The target is an Hpt domain-containing protein.

Target sequence: MASDALEDRIRQIRLRLEGRLGDLIANLDAALASAPADAAPEGAFDLYTRLHNVSGSAGPVGLPEVGDAARALEELLTPWLKGGPALDGWREAFDGLKAAVAAGSR

Starting binder: MRKRFERRRKRLKKTLEKFARKLPHHIETNPEIRDLYEAIRDFLKFIKKLAEKGKPDYKKFLKLLKKREKNLKDIIKRPP

A model of the two together, with the target as the first chain:
Amino acid sequence: MASDALEDRIRQIRLRLEGRLGDLIANLDAALASAPADAAPEGAFDLYTRLHNVSGSAGPVGLPEVGDAARALEELLTPWLKGGPALDGWREAFDGLKAAVAAGSR
Amino acid sequence: MRKRFERRRKRLKKTLEKFARKLPHHIETNPEIRDLYEAIRDFLKFIKKLAEKGKPDYKKFLKLLKKREKNLKDIIKRPP
């Protein structure tokens, strides 16, 4: 049926997204660990963009918790777009994203 | 149900066209966004043919049409 074919294609998109989340998390972890106290880390714009795309696409492909957690972190990383530091609370939000990704991969 | 189905099908088609117009760079460079766009595009082509040839499962397809319209609108609202 057409509805089954659409759902199968979306499931394939979900699996590919899941395959890339580990790299994103590793790169965010390194960037947040090395960031200056008053500035964005190197590569911040690319990382923000990747996180932004996850926050928008994860829910539609069947990972709503990942999407919500990515959005929560993204909101706290908005200063990176202008060279500023992450907002307070980013550590808890990032922990939430890691947890959502780990739960989704099971 | 045919009238609601056609209204929703046309709305999703318009939303998909807007999505492509607003986010062409994302479709070209983001595999998840591109594949989602193509999946919905192909779905719309198929259900249009199905509706021309017979009586589709309007209730099931209405549910999918609404869901995917919302998905696309939510992505459009978030600037790159």
């Amino acid at each position: 049926m057409a509805s089954d074919a659409l759902e199968d294609r979306i499931r394939q998109i979900r699996l590919r997204l899941e395959g890339r989340l580990g790299d994103l998390i590793a790169n965010l972890d390194a960037a947040l660990a090395s960031a200056p106290a008053d500035a964005a880390p190197e590569g911040a714009f690319d990382l923000y963009t990747r996180l932004h795309n996850v926050s928008g696409s994860a829910g539609p492909v069947g990972l709503p918790e990942v999407g919500d957690a990515a959005r929560a972190l993204e909101e706290l990383l908005t200063p990176w777009l202008k060279g500023g530091p992450a907002l307070d609370g980013w550590r808890e939000a990032f922990d939430g994203l890691k947890a959502a990704v780990a739960a989704g991969s099971r | 149900m045919r009238k609601r189905f056609e209204r929703r099908r046309k709305r999703l088609k318009k939303t998909l066209e807007k999505f492509a117009r607003k986010l062409p760079h994302h479709i070209e460079t983001n595999p998840e966004i591109r594949d989602l766009y193509e999946a919905i595009r192909d779905f719309l082509k198929f259900i249009k043919k199905l509706a021309e040839k017979g009586k589709p499962d309007y209730k099931k397809f209405l549910k999918l049409l609404k869901k995917r319209e919302k998905n696309l609108k939510d992505i459009i609202k978030r600037p790159p």

All structures here are modeled, and every effect on binding is an estimate that has not been tested experimentally.

The first candidate makes I40E and F43K in the binder's third helix, where I40 grazes target L6 and F43 rests against it. Engineered into the parent sequence (the best design so far, here the starting binder), the pair is predicted to loosen binding greatly. The model cannot place this binder reliably. Putting charges against a leucine is a plausible cause, though the edits can't be separated.

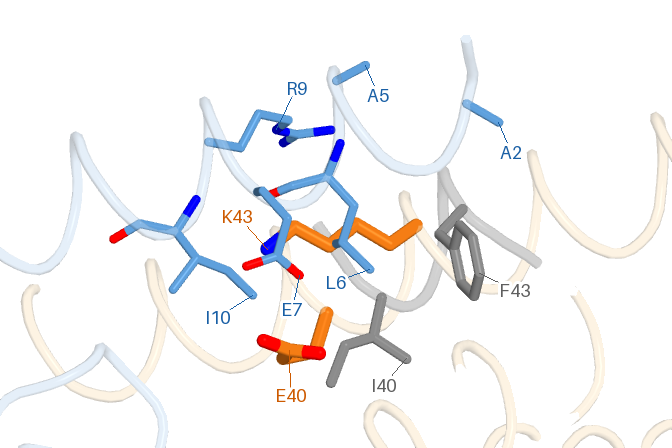
F43K and I40E laid onto the parent's pose near target A2, L6, R9 and I10, with old side chains gray, new ones orange and target residues blue. In every panel, a dashed line is a polar contact in that particular model; a bond that most other predictions lack is treated as absent in the text.

Next come P31V and R68S. P31, at the start of helix 3, leans on target R20, while R68 in helix 4 forms a salt bridge with target E7 and touches I10. Versus the parent sequence, this variant is probably an equally good binder. V31 makes no lasting contact and S68 only brushes target L6, but binder N71 gains a hydrogen bond to the backbone of target P60, which may offset the losses. The parent stays.

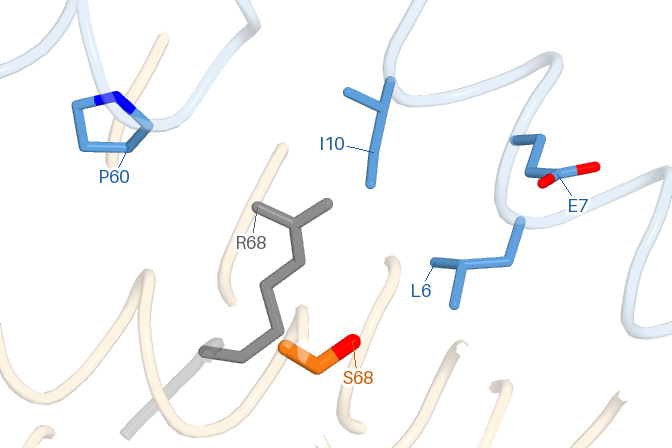
R68S with target L6, E7, I10 and P60.

N71T and P79Q change a helix 4 residue lying against target P60 and a tail residue that skims target H52. Per the model, the pair probably enhances recognition of the target. T71 stays on P60, Q79 has no stable partner, and binder K67 gains a salt bridge to target E7. Threonine's methyl group may suit the proline ring, though either edit could be responsible. Both are carried forward.

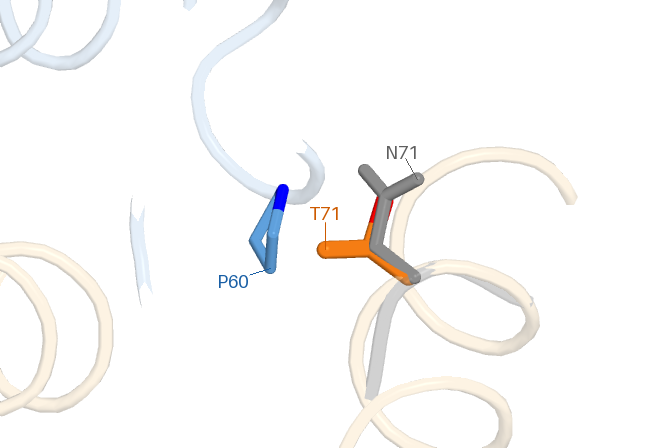
N71T beside target P60, with the old binder laid onto the new pose.

Three edits then go into helix 3: I33L, D35P and D42E. I33 sits against target S57, D35 touches target I13 and pairs with R16, and D42 pairs with target R9. The model suggests that they leave affinity far lower than before, and it finds no dependable pose. D35P is my main suspect, since proline both removes the charge and disrupts helical hydrogen bonding, but it isn't tested alone.

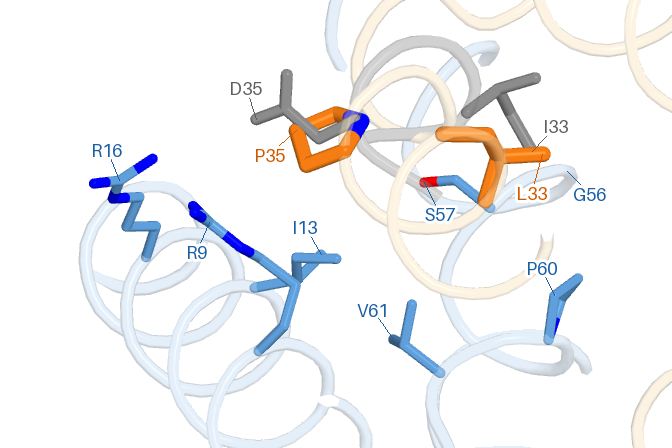
D35P and I33L with target residues including I13, R16 and S57.

A39D replaces a small helix 3 residue tucked against target R9. In the parent sequence, this single edit is predicted to weaken binding sharply, and no trustworthy pose emerges. An aspartate near an arginine sounds attractive, but target L6, I10 and I13 are also close. There is probably too little room or water here for a carboxylate.

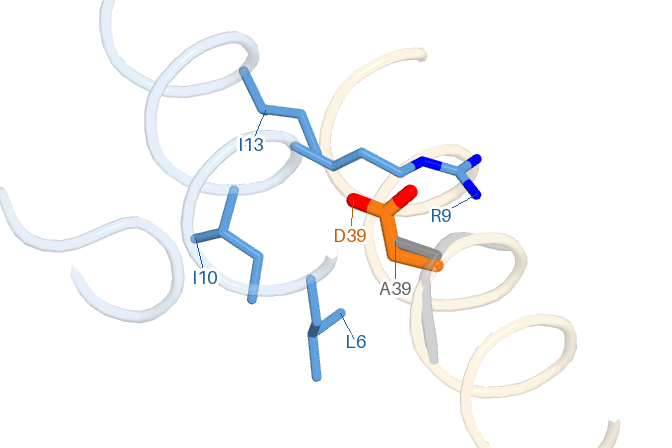
A39D laid onto the parent's pose, with target L6, R9, I10 and I13.

L23S alters a binder loop residue with no regular target contact. Versus the parent sequence, the variant probably binds about as well. S23 also stays off the target, and although the backbone of binder T29 picks up a hydrogen bond to target N53, that brings no clear benefit. Leucine seems dispensable here, but the edit isn't kept.

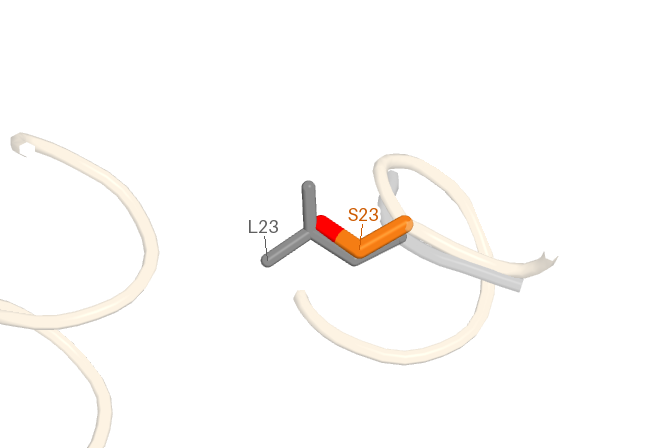
L23S, with no target residue near enough to draw.

I47M changes a helix 3 residue that likewise has no consistent contact with the target. Per the model, it probably impairs recognition severely, leaving the binding pose uncertain. Interface contacts don't explain this. One possibility is that the branched isoleucine supports the binder's own fold in a way flexible methionine cannot.

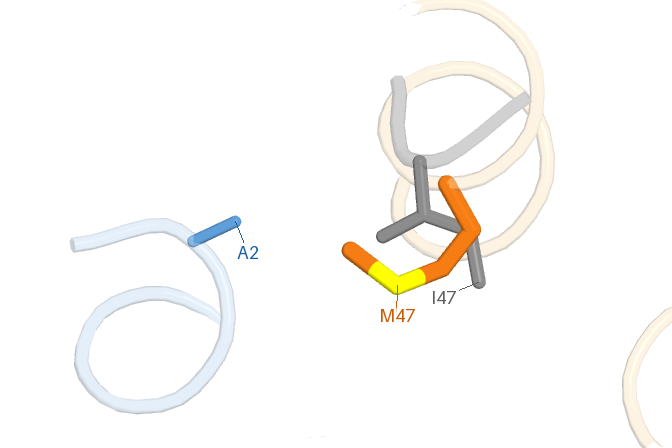
I47M laid onto the parent's pose, with target A2.

N30Q lengthens the loop residue just before helix 3, which lies against target N53 and hydrogen bonds to its backbone. The model suggests that this leaves affinity much lower than before, with no reliable pose. The amide group is unchanged, so reach is the likely issue: an extra methylene could carry it past its backbone partner.

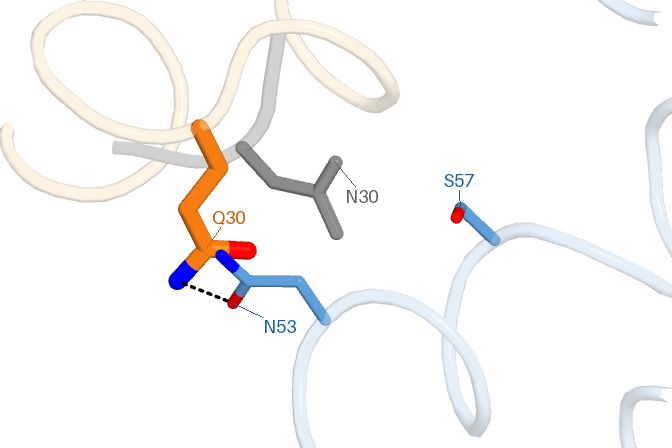
N30Q with target N53 and S57.

The following candidate combines L36N, F43L and L64G. In helix 3, L36 contacts target I10 and F43 contacts L6, while L64 in helix 4 covers target S3, L6 and E7. Built into the parent sequence, the trio is predicted to loosen binding drastically, and the model settles on no convincing complex. Each edit removes nonpolar bulk from the interface, and glycine tends to destabilize helices, so the blame may be shared.

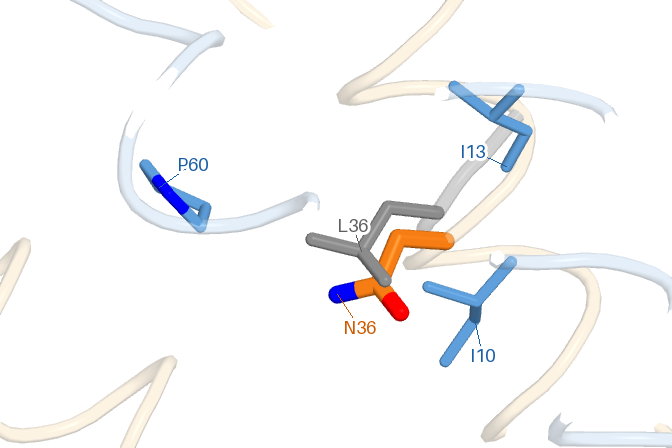
L36N laid onto the parent's pose, with target I10, I13 and P60.

K45R and F61D come next. K45 in helix 3 has no regular target partner, and F61 in helix 4 rests on target A2 and S3. Versus the parent sequence, this variant is probably the stronger binder. D61 hydrogen bonds to S3, binder F43 now reaches A2, and the backbone of binder T29 bonds to target N53. R45 stays off the target. The exposed start of the target's helix may prefer a polar partner to an aromatic ring, although F61D isn't isolated. Both edits join the parent.

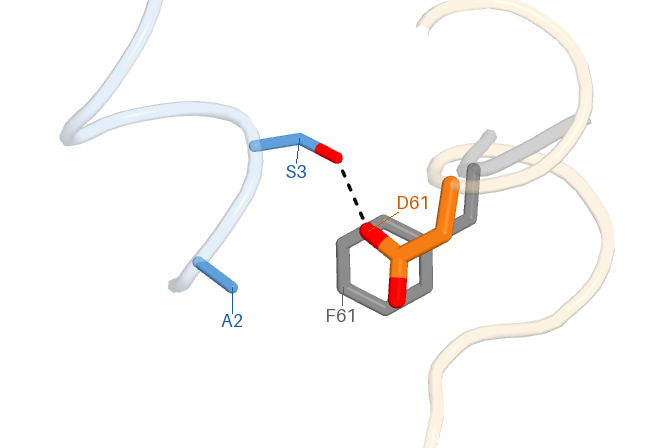
F61D with target A2 and S3.

E32D shortens a helix 3 residue that lies on target I13 and L17 and forms a salt bridge with R20. Per the model, it probably improves recognition of the target. D32 retains those contacts and adds a hydrogen bond to target S57. The shorter side chain seems to hold its carboxylate where it can serve both R20 and S57. This gain belongs to a single edit, and it is carried forward.

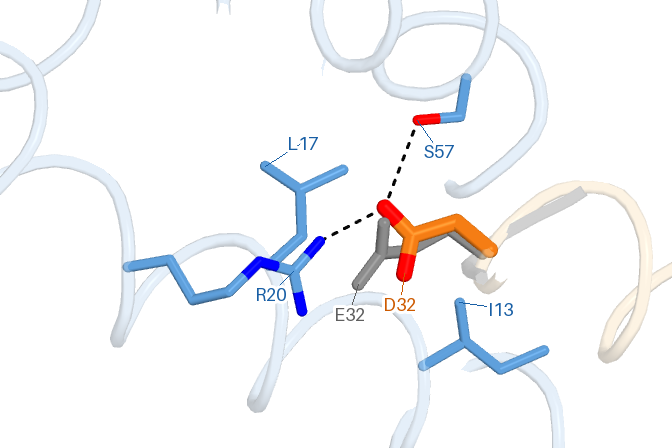
E32D with target I13, L17, R20 and S57.

P31E, E38N and L64T are tried together. In the current parent, P31 only grazes target N53, E38 in helix 3 only grazes target R9, and L64 lies across target S3, L6 and E7. The model suggests that the set leaves affinity higher than before. E31 forms a salt bridge with target R16, T64 hydrogen bonds to S3 while still resting against it, and N38 remains marginal. The new polar interactions plausibly outweigh the lost leucine contacts, though credit can't be divided. All three edits are kept.

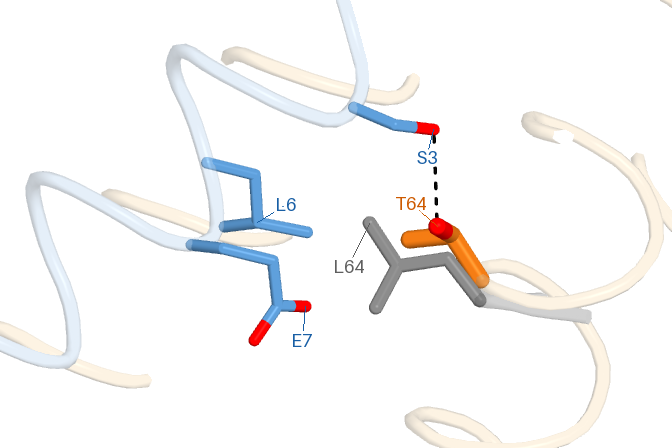
L64T with target S3, L6 and E7.

Another candidate carries R9L, D32E and L44H. Binder R9 in helix 1 and L44 in helix 3 make no sustained target contact, whereas D32 bonds to target R20 and S57. Engineered into the parent sequence, these edits are predicted to loosen binding substantially. L9 and H44 stay off the target, and E32 keeps R20 but loses S57. The salt bridges from binder K67 to target E7 and binder R78 to target D68 also vanish. This fits the earlier preference for aspartate at 32, but the other edits may contribute.

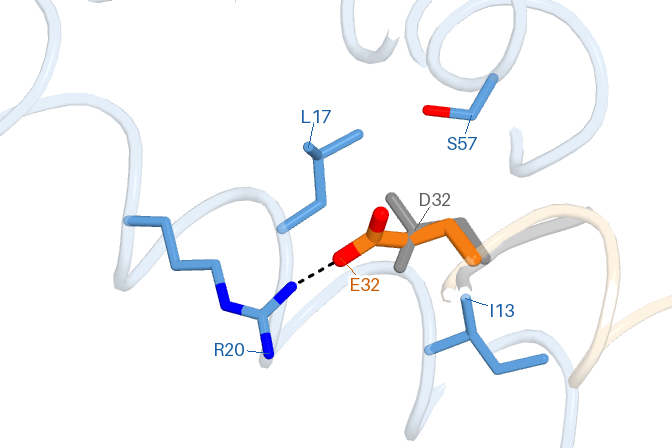
D32E with target I13, L17, R20 and S57.

L23M and P80S affect the binder's loop and its C-terminal residue, neither of which holds on to the target. Versus the parent sequence, this variant is probably a much weaker binder. The new residues also stay clear, yet the pose shifts, and binder E31 loses target R16 while K60 and T64 lose their interactions with target S3. Local contacts offer no explanation. Position 23 tolerated serine earlier, but that doesn't clear methionine.

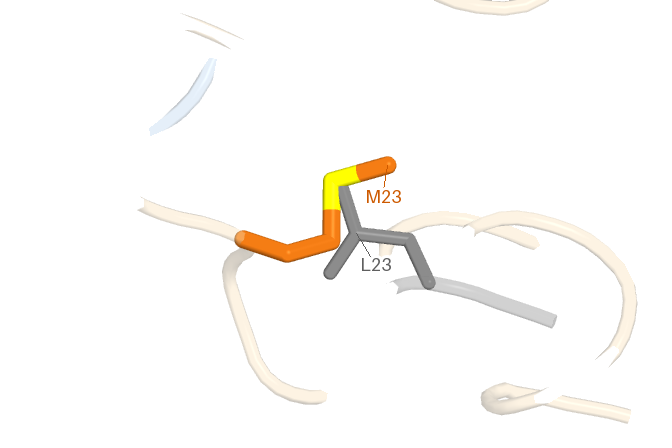
L23M, with the old binder laid onto the new pose and no target residue within drawing range.

L44H is now paired with Q79N, again at positions without lasting target contacts. Per the model, the pair probably impairs recognition heavily. H44 remains off the target, N79 brushes target G56 and binder R68 gains contact with target L6, but the same E31, K60 and T64 interactions are lost. Both candidates containing L44H fare badly, which hints that the leucine supports the binder's fold, though it is never changed alone.

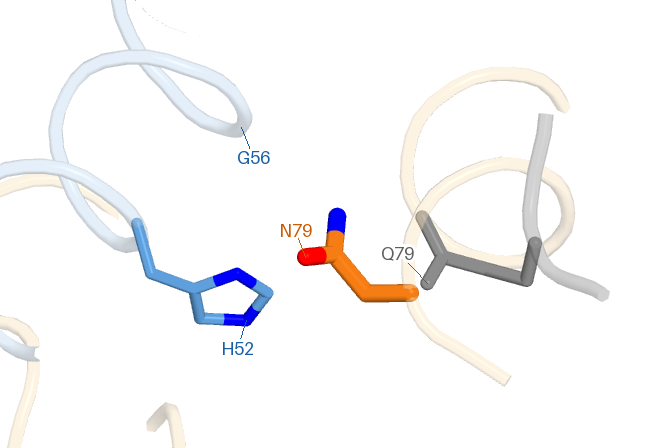
Q79N with target H52 and G56.

N38E, L62I and T64S follow. N38 skims target R9, L62 in helix 4 has no regular target partner, and T64 both touches and hydrogen bonds to target S3. The model suggests that affinity ends up far lower than before. The binder adopts a different pose, in which none of the new residues keeps a target contact. Serine retains the hydroxyl, so threonine's methyl may help hold it against S3, but L62I could also disturb helix packing.

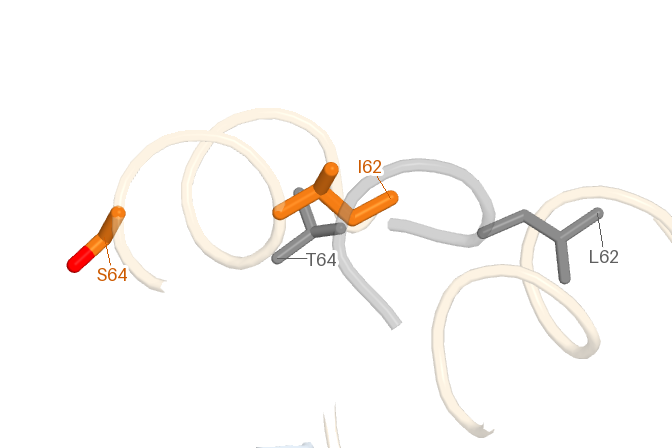
T64S and L62I, with the old binder laid onto the new pose and no target residue close enough to show.

H25K is combined with D32E. H25 in helix 2 has no steady partner on the target, while D32 touches target I13 and bonds to R20 and S57. Introduced into the parent sequence, the pair is predicted to loosen binding greatly, and no credible pose results. Losing the aspartate's fit is again a likely factor. However, earlier parents docked with E32, so H25K or the changed background probably matters too.

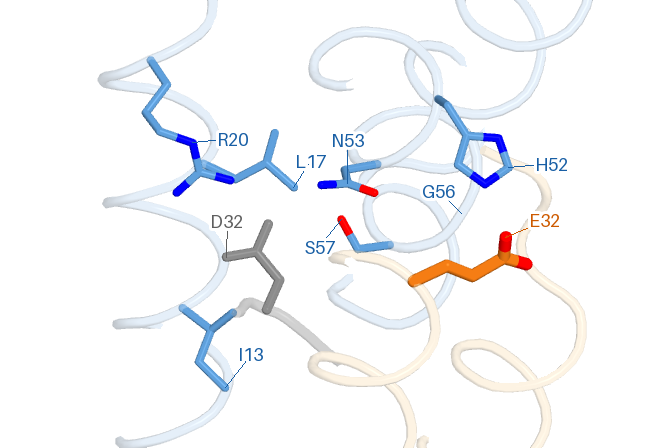
D32E laid onto the parent's pose, with target residues including I13, L17, R20 and S57.

D42Q and F43L change neighbors in helix 3, where D42 pairs with target R9 and F43 covers target A2 and L6. Versus the parent sequence, this variant is probably far weaker, and the model cannot dock it dependably. Glutamine gives up the negative charge and leucine offers less surface than phenylalanine, so either could account for the result.

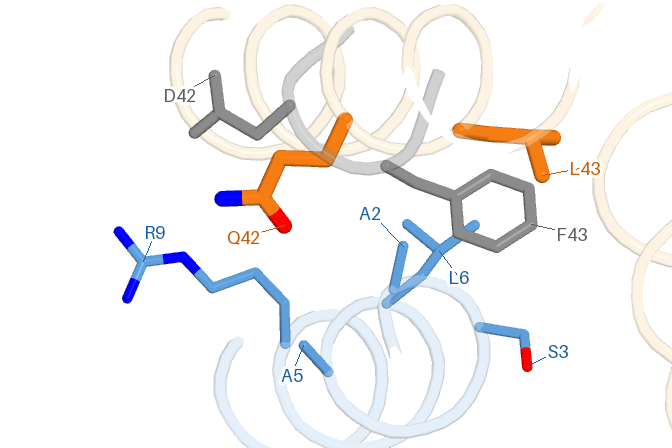
F43L and D42Q with target residues including A2, L6 and R9.

The best design overall is the parent produced by the P31E, E38N and L64T candidate. It carries P31E, E32D, E38N, K45R, F61D, L64T, N71T and P79Q, has a confidently modeled interface, and is predicted to bind far better than the starting binder.

Final binder: MRKRFERRRKRLKKTLEKFARKLPHHIETNEDIRDLYNAIRDFLRFIKKLAEKGKPDYKKDLKTLKKREKTLKDIIKRQP

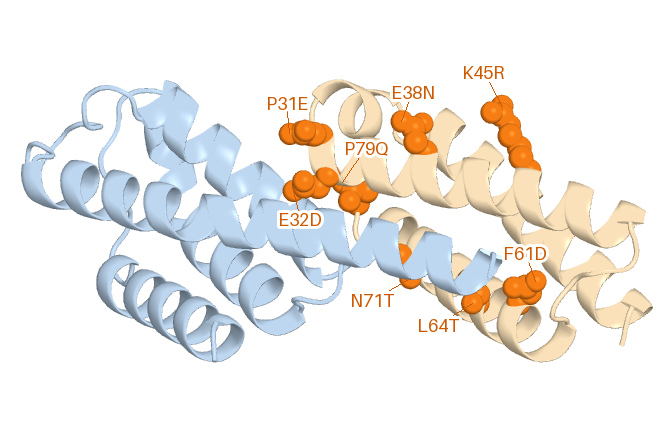
The whole final complex, with the target pale blue, the binder pale orange and side chains that differ from the start as orange spheres.

For this target, the predictions favor a binder whose third helix offers acidic side chains to the target's arginines: D42 to R9, E31 and D35 to R16, and D32 to R20. Aspartate at 32, which also reaches target S57, is the best-isolated gain. Alongside these charges, the modeled interface is nonpolar, with binder L36 on target I10, F43 on A2 and L6, F46 on A2, and a small A39 against R9. Binder I33 rests on target S57, and the short amide of N30 bonds to the backbone of target N53.

In helix 4, the predictions favor small hydrogen-bonding residues, D61 and T64, at target S3. Basic residues meet the target's acids, with K60 at D4, K67 and R68 at E7, and R78 at D68, although R68 may be replaceable and R78 also sits near the like charge of target R71. Binder T71 and I75 supply nonpolar surface for target P60.

The predictions argue against aspartate at binder position 39 and longer side chains at 30 and 32. Less directly, since these edits came in groups, they disfavor proline at 35, charge at 40, polar or smaller residues at 36 and 43, replacing D42, and trimming 64 to serine or glycine. They also counsel care with I47 and probably L44, which seem to matter without contacting the target.